Reshaping an antibody interface against a Veillonella DUF1659 protein

The target, a DUF1659 domain-containing protein from Veillonella, or possibly one domain of it: MADVAVKEVVKIQIRLDLGDKKVKNISIGIVNPELTNDDFEEVGQAVATLCAFPYKDVVRIETTTVAPQA

The starting antibody Fv, numbered sequentially along each chain: VH: QVQLVQSGGGVVQPRRSLRLSCAASGFTFSDYMMHWVRQAPGKGLEWVAVILGRFLITYYADSVKGRFTVSRDNSKNTLYLQMNSLRAEDTSVYYCARLVTPPGSYGSPYSYFDTWGQGTLVTVSS VL: QPVLTQPPSASGSPGQRVTISCSGSSSNIGRAPVNWYQQLPGTAPKLLIYSNNKRASGVPDRFSGSKSGTSASLAISGLQSEDEAVYYCAAASESVDDGPVFGGGTKLTVL

Predicted structure:
């Protein structure tokens, strides 16, 4: 097997606190995978100021696709 | 002194494009979310778009989604609104506005527009 | 399309007190603070009240705001001719795609 292409995709979800252990998710699409946890926190808090629900946290979702090189 | 000075605008025919500019001074531009808000003649205020300071994440009102693009150049302290496929109902005075949040309230819905530009009239007419 | 409901007009004589109501829902005013903006004729809006009841810099204390449940109120005492303007309430809503929601504006006339 010569080469295997690896594609890494990072997305984030900002979770807003609805109370009663419930959350509202706001999905941010594909982001720079080199962003730090502090960057994600900053994005999450900034986006939360646009909504009527307070910020809870941010979730980083990584997807790695391994596929035969064309 | 915090200032937002707008330029661009004018009279254009439907389906044409315009770009509005909003030059900021007196504050660290990249620290603040910037918004566009419009007002049709004789009507109230309607939110159009927002762009975050560093990460350039954007959100749009449904009425302009796919046709308008908000952007910023933090090195030039300038906010832009690219308006494509213009329609008669886009006729409005367009304001840029700076969003701020009180100390200790970041991450909560306590934000408000503390500074507005002077407004730029866009007229879309056949 | 205003999401928050305001009376389209209000009036008073100099020295009188007027109030301007703003009615919303649990999706906006019921969970988010209310801001008020003043728009003098031919000018841009200007921040008047933020966080329900806090006056912006330079705003006289004859302007006051309050919020109860899903409604808010702007009160102007000692009414003056320069108060003649359109007043807008605003609040965040549940969706970033809706942005801040505004009232339709109340045109205040000083008789």
């Amino acid at each position: 097997m010569a080469d295997v292409a690896v594609k890494e995709v990072v997305k984030i979800q900002i979770r807003l606190d609805l109370g009663d252990k419930k959350v509202k998710n706001i999905s941010i699409g594909i982001v720079n995978p080199e962003l730090t946890n502090d960057d994600f926190e900053e994005v999450g808090q900034a986006v939360a100021t646009l909504c009527a629900f307070p910020y809870k946290d941010v979730v980083r979702i990584e997807t790695t696709t391994v596929a035969p090189q064309a | 002194q915090v200032q937002l000075v707008q330029s661009g605008g004018g009279v254009v025919q439907p389906r044409r494009s315009l770009r509005l500019s909003c030059a900021a001074s007196g504050f660290t531009f990249s620290d603040y979310m910037m918004h566009w808000v419009r007002q049709a003649p004789g009507k109230g205020l309607e939110w159009v778009a927002v762009i975050l300071g560093r990460f350039l994440i954007t959100y749009y009102a449904d009425s302009v989604k796919g046709r308008f693009t908000v952007s910023r150049d933090n090195s030039k302290n300038t906010l832009y609104l690219q308006m494509n496929s213009l329609r008669a109902e886009d006729t409005s005075v367009y304001y840029c506005a700076r969003l701020v949040t009180p100390p200790g309230s970041y991450g909560s819905p306590y934000s408000y527009f503390d500074t507005w530009g002077q407004g730029t009239l866009v007229t879309v007419s056949s | 399309q205003p999401v928050l409901t305001q009376p389209p007009s209000a009036s008073g004589s100099p020295g009188q007190r007027v109030t301007i109501s703003c009615s919303g829902s649990s999706s906006n005013i019921g969970r988010a603070p209310v801001n008020w903006y003043q728009q003098l004729p031919g000018t841009a809006p200007k921040l008047l009240i933020y966080s329900n009841n806090k006056r912006a810099s330079g705003v006289p204390d004859r302007f006051s705001g309050s919020k109860s449940g899903t409604s808010a109120s702007l009160a102007i005492s000692g009414l003056q001719s320069e108060d003649e303007a359109v007043y807008y309430c605003a609040a965040a809503s549940e969706s970033v795609d809706d942005g801040p929601v505004f009232g339709g504006g109340t045109k205040l006339t000083v008789l």

The site centers on a target helix that runs from acidic D39 and E42 through the largely nonpolar V43, A46 and V47 to T49 and L50. Strands bearing K24, I26 and I28 lie alongside, and a loop from C51 to Y55 follows. The heavy chain covers the helix, while the light chain mainly meets the loop.

Every structure and outcome here comes from computation, not experiment. Each mutant is built on and compared with the reference, the best design so far.

Hypothetically, would heavy-chain F55W + Y106R make this antibody worse at binding or better? Neither, by prediction. In CDR-H2, F55 rests on target D39, E42 and V43; the larger tryptophan reaches L35 but leaves E42. In CDR-H3, Y106 lies along target Q45, A46 and T49, whereas arginine only grazes Q45. Heavy-chain L52 and I57 also lose helix contacts. Either these matter little or the new contact offsets them, and we keep the starting design.

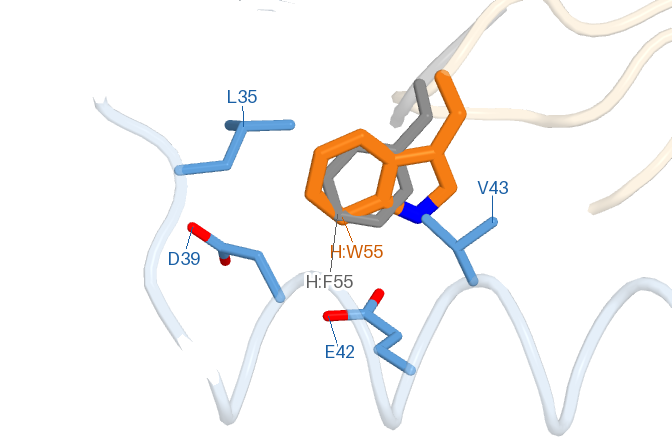
Heavy-chain F55W beside target L35, D39, E42 and V43, with the old side chain gray, the new one orange and target residues blue. The close-ups each come from a single predicted structure, whose polar contacts are dashed; the discussion ignores those that don't recur across predictions.

If we make heavy-chain F55T, do we lose affinity? Yes, predicted affinity falls. Threonine touches only target V43, and neighboring heavy-chain R54 loses its salt bridges to target D39 and E42. The ring probably both covers the helix and helps hold that arginine in place, so F55 stays.

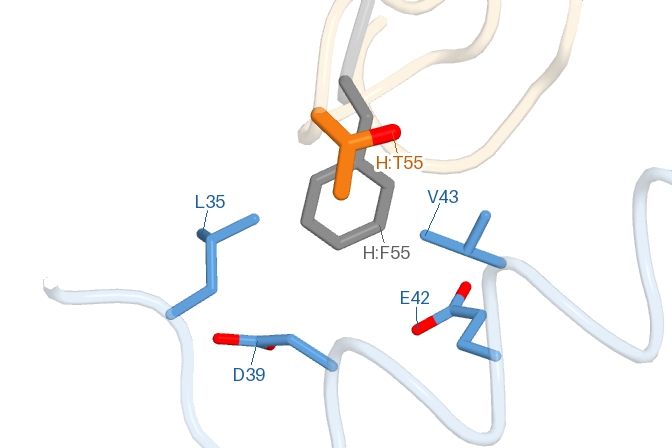
Heavy-chain F55T with target L35, D39, E42 and V43.

Does light-chain R31F + E94S bring about stronger binding than the reference? No, modelled binding weakens. In CDR-L1, phenylalanine keeps the arginine's contacts with target A52 and F53 and adds P54. In CDR-L3, position 94 stops resting on target F53 and hydrogen-bonds through its backbone to K24. Two charges disappear together, and we cannot assign the loss to either change. Neither is kept.

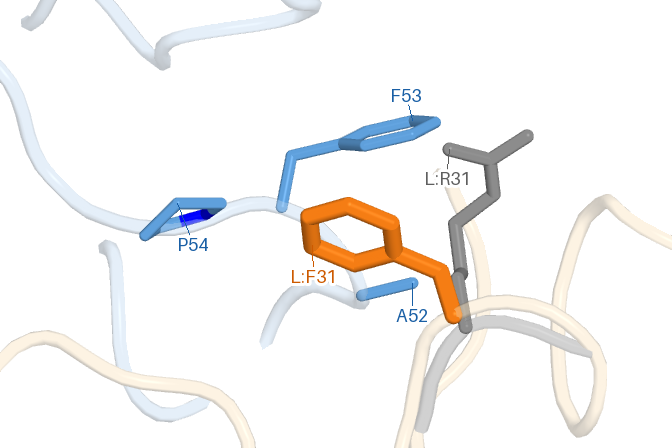
Light-chain R31F with target A52, F53 and P54.

Would light-chain A32Y make for worse binding or better? Worse, the prediction says. This CDR-L1 alanine sits against target A52. Tyrosine hydrogen-bonds to that residue's backbone and spreads onto F53 and P54, but light-chain R31 loses its own contact with A52. A bulky side chain may crowd an already close fit.

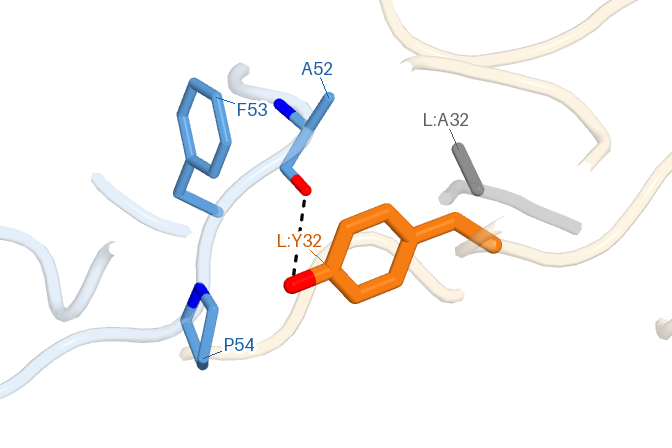
Light-chain A32Y with target A52, F53 and P54.

If we make heavy-chain Y59F + light-chain S93T, do we lose affinity? No, we are predicted to gain it. Without its hydroxyl, the CDR-H2 ring keeps target V47 and L50 and also reaches I26 and I28, a greasy patch that should suit phenylalanine. In CDR-L3, threonine preserves the serine's backbone-to-backbone hydrogen bond with target A52. Light-chain V96 also reaches target I26, and heavy-chain G107 gains a backbone bond to target Q45. The credit belongs to the pair, and both enter the reference.

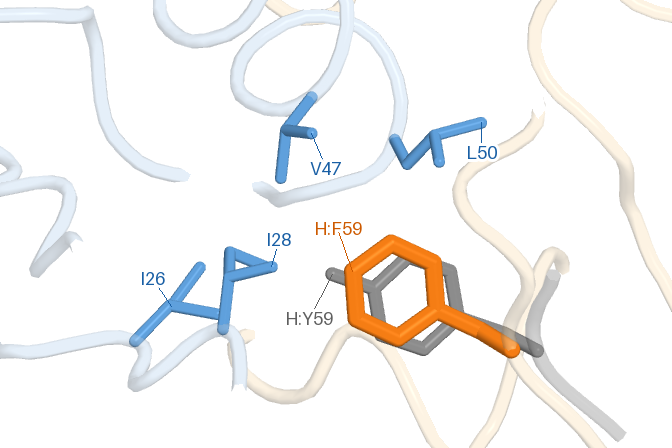
Heavy-chain Y59F with target I26, I28, V47 and L50.

Does heavy-chain Y106P strengthen binding? No; computed binding matches the reference. By now the tyrosine rests only on target Q45, which proline scarcely reaches. The G107 bond to Q45 goes, while heavy-chain V50 regains a contact with target L50 that the last mutant gave up. The ring at 106 seems dispensable, but removing it earns nothing, so it remains.

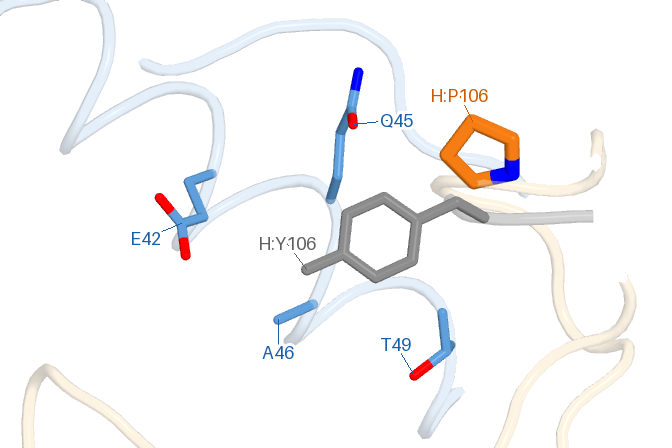
Heavy-chain Y106P with target E42, Q45, A46 and T49.

Hypothetically, would light-chain P100R make binding worse or better? Better, in the model. This CDR-L3 proline has no lasting contact with the target, whereas arginine reaches the backbone of target T49 and hydrogen-bonds to it. Carbonyls near a helix's C-terminal end often lack partners, which plausibly favors a long, positively charged donor. Heavy-chain M33, S108 and S111 gain contacts with T49 too, although G107 lets go of Q45. R100 joins the reference.

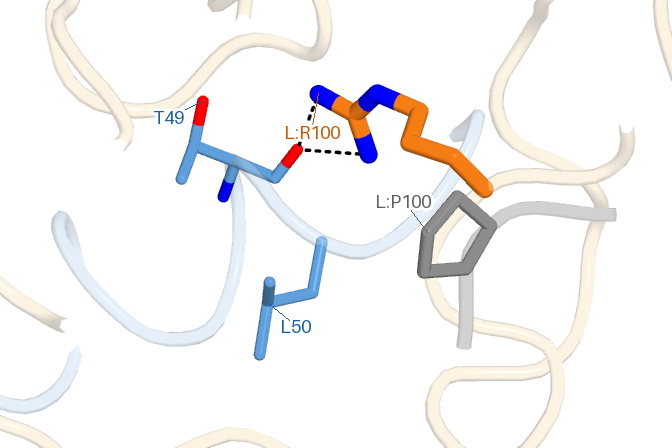
Light-chain P100R with target T49 and L50.

If we make heavy-chain S108T, does affinity drop? No, predicted affinity is kept. This CDR-H3 residue bonds to target T49 through its own backbone, which threonine does equally well. The extra methyl finds no new partner, and we stay with serine.

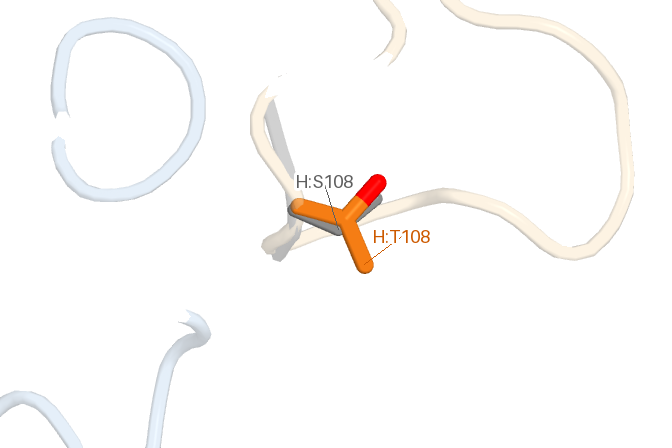
Heavy-chain S108T, with no target residue near enough to be drawn.

Does heavy-chain L52I give stronger binding than the reference? No; the two are predicted to bind about equally. In CDR-H2, leucine covers target V43 and A46, and isoleucine covers A46 and V47. One nonpolar contact replaces another along the same helix face, apparently an even trade. Leucine stays.

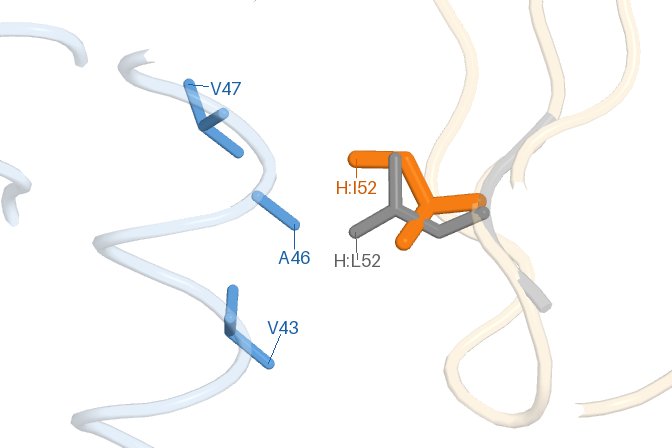
Heavy-chain L52I with target V43, A46 and V47.

Would light-chain T93I leave the antibody worse at binding or better? Worse, by prediction. The backbone bond to target A52 survives, and heavy-chain T101 even gains a hydrogen bond to target T49, so the contacts do not explain the loss. Perhaps a small hydroxyl-bearing side chain helps CDR-L3 hold its shape.

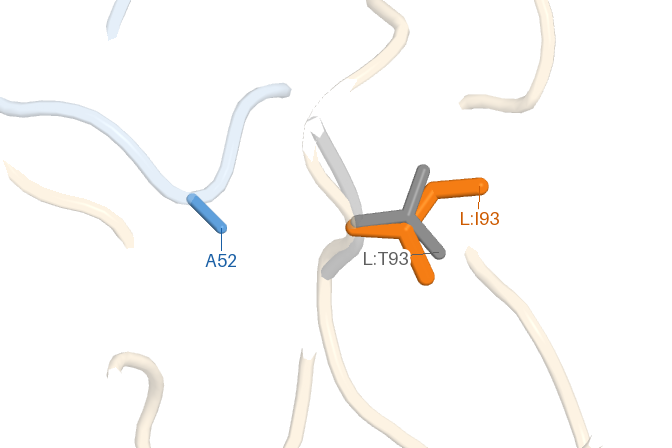
Light-chain T93I with target A52.

If we make light-chain A32Q, do we lose affinity? Yes, computed affinity falls. Like tyrosine before it, glutamine touches target A52 and hydrogen-bonds to its backbone. Meanwhile heavy-chain M33, S108 and S111 lose contacts with target T49. Two quite different larger residues have now added a bond and fared worse, suggesting that alanine's smallness is what suits this spot.

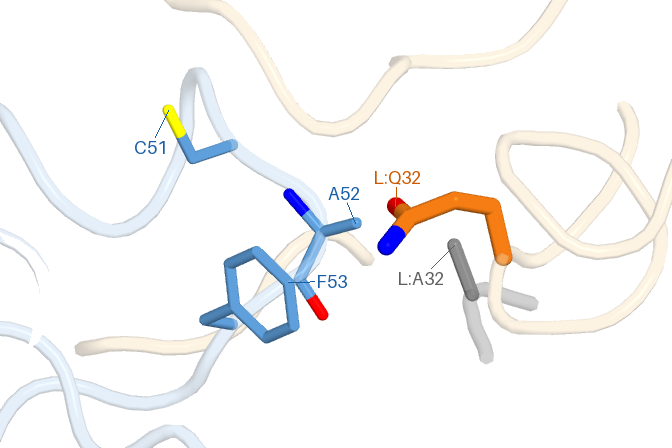
Light-chain A32Q with target C51, A52 and F53.

Does light-chain S95P bring about stronger binding? No, predicted binding weakens sharply. This CDR-L3 serine only brushes target L50 and C51, and proline makes no steady contact. The larger effects lie elsewhere: heavy-chain F59 leaves target L50, and heavy-chain M33 and S108 lose contacts with target T49. Proline restricts the backbone and removes an amide hydrogen, so it may distort the loop and unsettle its neighbors.

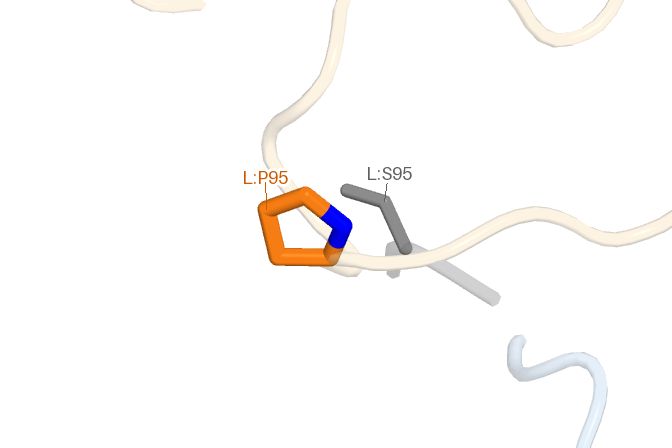
Light-chain S95P, with no target residue within drawing range.

Hypothetically, would light-chain G99V make binding worse or better? Worse, as modelled. Valine presses against target L50, which this CDR-L3 glycine merely skims, and light-chain R100 gains a bond to the L50 backbone. Yet heavy-chain S108 and S111 lose contacts with target T49. Glycine may provide room, or a backbone turn, that branched valine cannot, and we keep it.

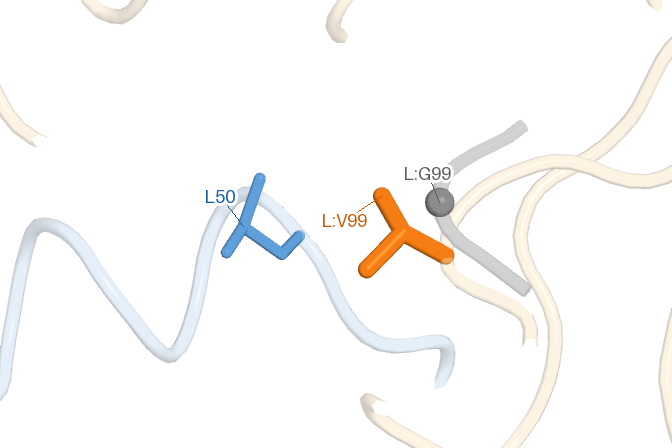
Light-chain G99V with target L50.

If we make heavy-chain L99W, is affinity lost? No, predicted affinity rises. At the base of CDR-H3, leucine hardly reaches target T49 and L50. Tryptophan lies against both and hydrogen-bonds to T49, while heavy-chain L52 adds target V47. A broad ring with one donor seems well matched to a threonine beside a leucine. Heavy-chain M33, S108 and S111 give up contacts with T49, so those cannot be essential in themselves. W99 is carried forward.

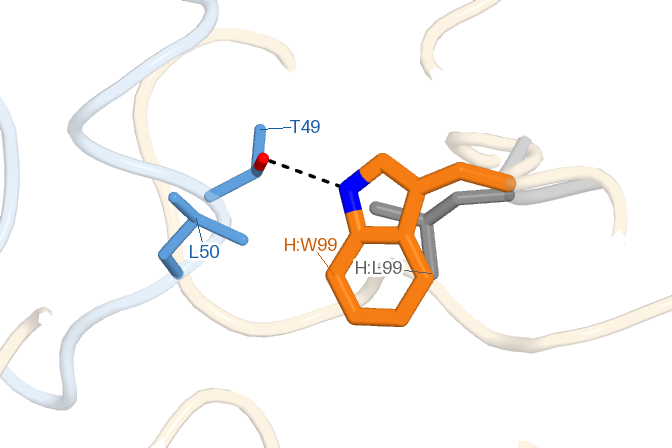
Heavy-chain L99W with target T49 and L50.

Does heavy-chain F55Y + light-chain S95N bind more strongly than the reference? No; modelled binding is about level. Tyrosine retains the ring's contacts, now with target L35, D39, E42 and V43, and adds hydrogen bonds to both acids. However, heavy-chain R54 loses its salt bridge to D39, so one polar partner may simply replace another. Asparagine at 95 skims target L50 and C51 just as serine does. The reference stands.

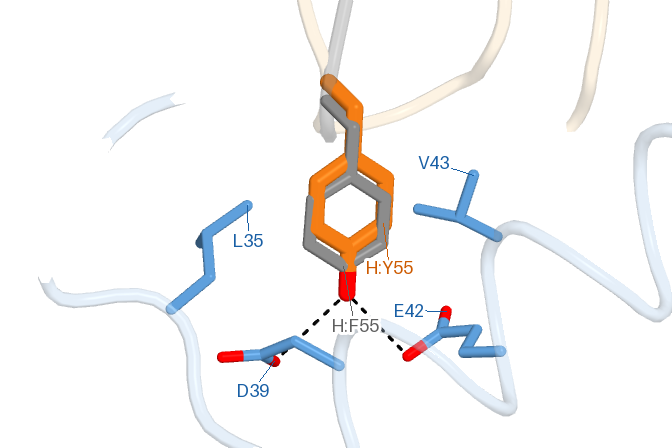
Heavy-chain F55Y with target L35, D39, E42 and V43.

Would light-chain T93Y make this a worse binder or a better one? Worse, by prediction. The backbone bond to target A52 again persists, but heavy-chain W99 no longer packs against target T49, and light-chain R100 loses its bond there. Taken with isoleucine, this suggests that position 93 needs to stay small as well as polar.

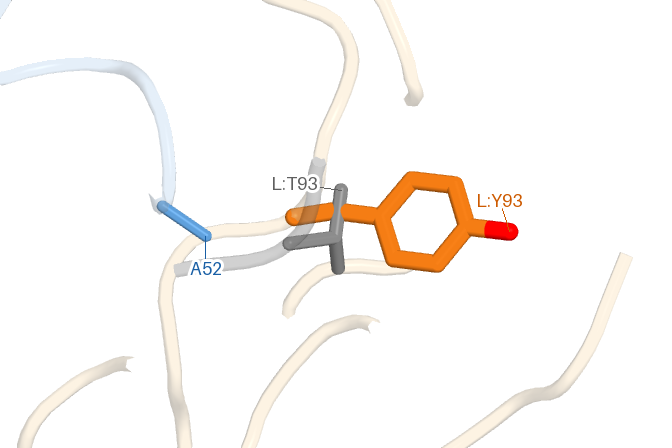
Light-chain T93Y with target A52.

If we make heavy-chain S108T + light-chain E94A, do we lose affinity? No, computed affinity holds. Either residue at 108 now only grazes target A48 and T49, and alanine at 94 touches target F53 as glutamate does. The acid therefore looks unnecessary for that contact. This casts some suspicion on R31F in the earlier pair, though serine there is not the same test as alanine here. Neither change is adopted.

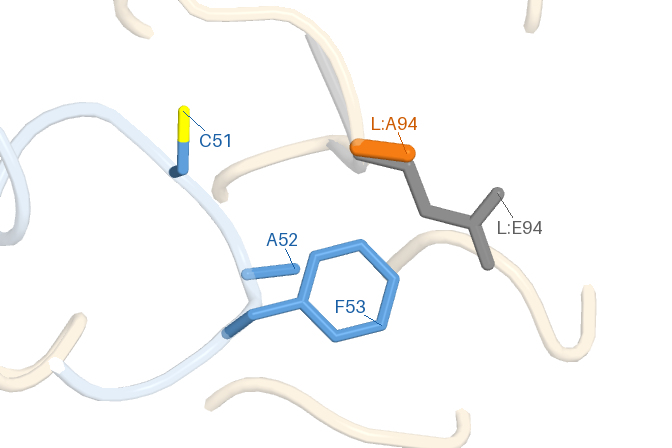
Light-chain E94A with target C51, A52 and F53.

Does heavy-chain M33Y bring about stronger binding? No, binding is predicted to weaken. In CDR-H1, methionine spans target A46 and L50. Tyrosine keeps only A46, and heavy-chain L52 loses target V43 and V47. A flexible chain probably fits against this helix face better than a rigid ring.

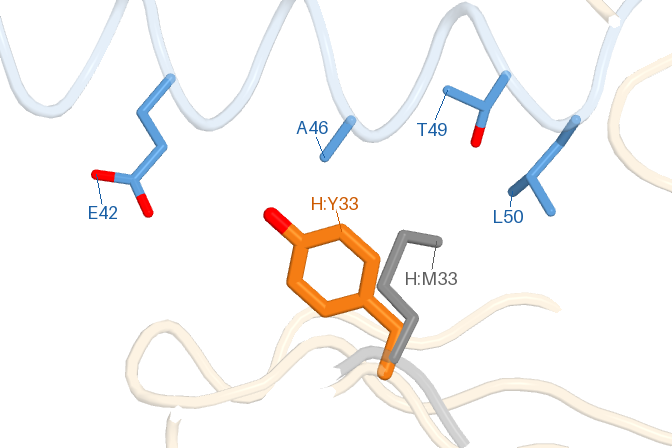
Heavy-chain M33Y with target E42, A46, T49 and L50.

The best design overall carries heavy-chain Y59F + L99W and light-chain S93T + P100R. It is predicted to bind far better than the starting antibody, and its interface is modelled with confidence.

Its sequence: VH: QVQLVQSGGGVVQPRRSLRLSCAASGFTFSDYMMHWVRQAPGKGLEWVAVILGRFLITFYADSVKGRFTVSRDNSKNTLYLQMNSLRAEDTSVYYCARWVTPPGSYGSPYSYFDTWGQGTLVTVSS VL: QPVLTQPPSASGSPGQRVTISCSGSSSNIGRAPVNWYQQLPGTAPKLLIYSNNKRASGVPDRFSGSKSGTSASLAISGLQSEDEAVYYCAAATESVDDGRVFGGGTKLTVL

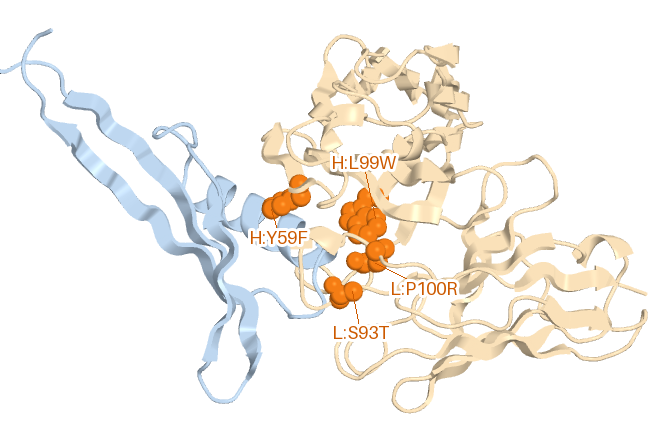
The whole final complex, with the target pale blue, the antibody pale orange and side chains that differ from the start shown as orange spheres.

So what does this target want? The predictions favor nonpolar cover over the helix and adjoining strand: flexible methionine at heavy-chain 33, leucine or isoleucine at 52, and phenylalanine at 59, though that last change is tested only together with light-chain S93T. At the helix's acidic end, they favor an aromatic ring at heavy-chain 55, beside the R54 that pairs with target D39 and E42. The clearest single gains come at target T49 and L50, where heavy-chain W99 supplies packing and a hydrogen bond, and light-chain R100 reaches the backbone.

Around target L50 to F53, the predictions favor small light-chain residues: alanine at 32, threonine or serine at 93, and glycine at 99. Heavy-chain 106 and 108 and light-chain 94 appear more forgiving. They argue against bulk at those small positions, tyrosine at heavy-chain 33, shrinking heavy-chain 55 to threonine and, most strongly, proline at light-chain 95. A new contact is expected to help only if the surrounding interface can accommodate it.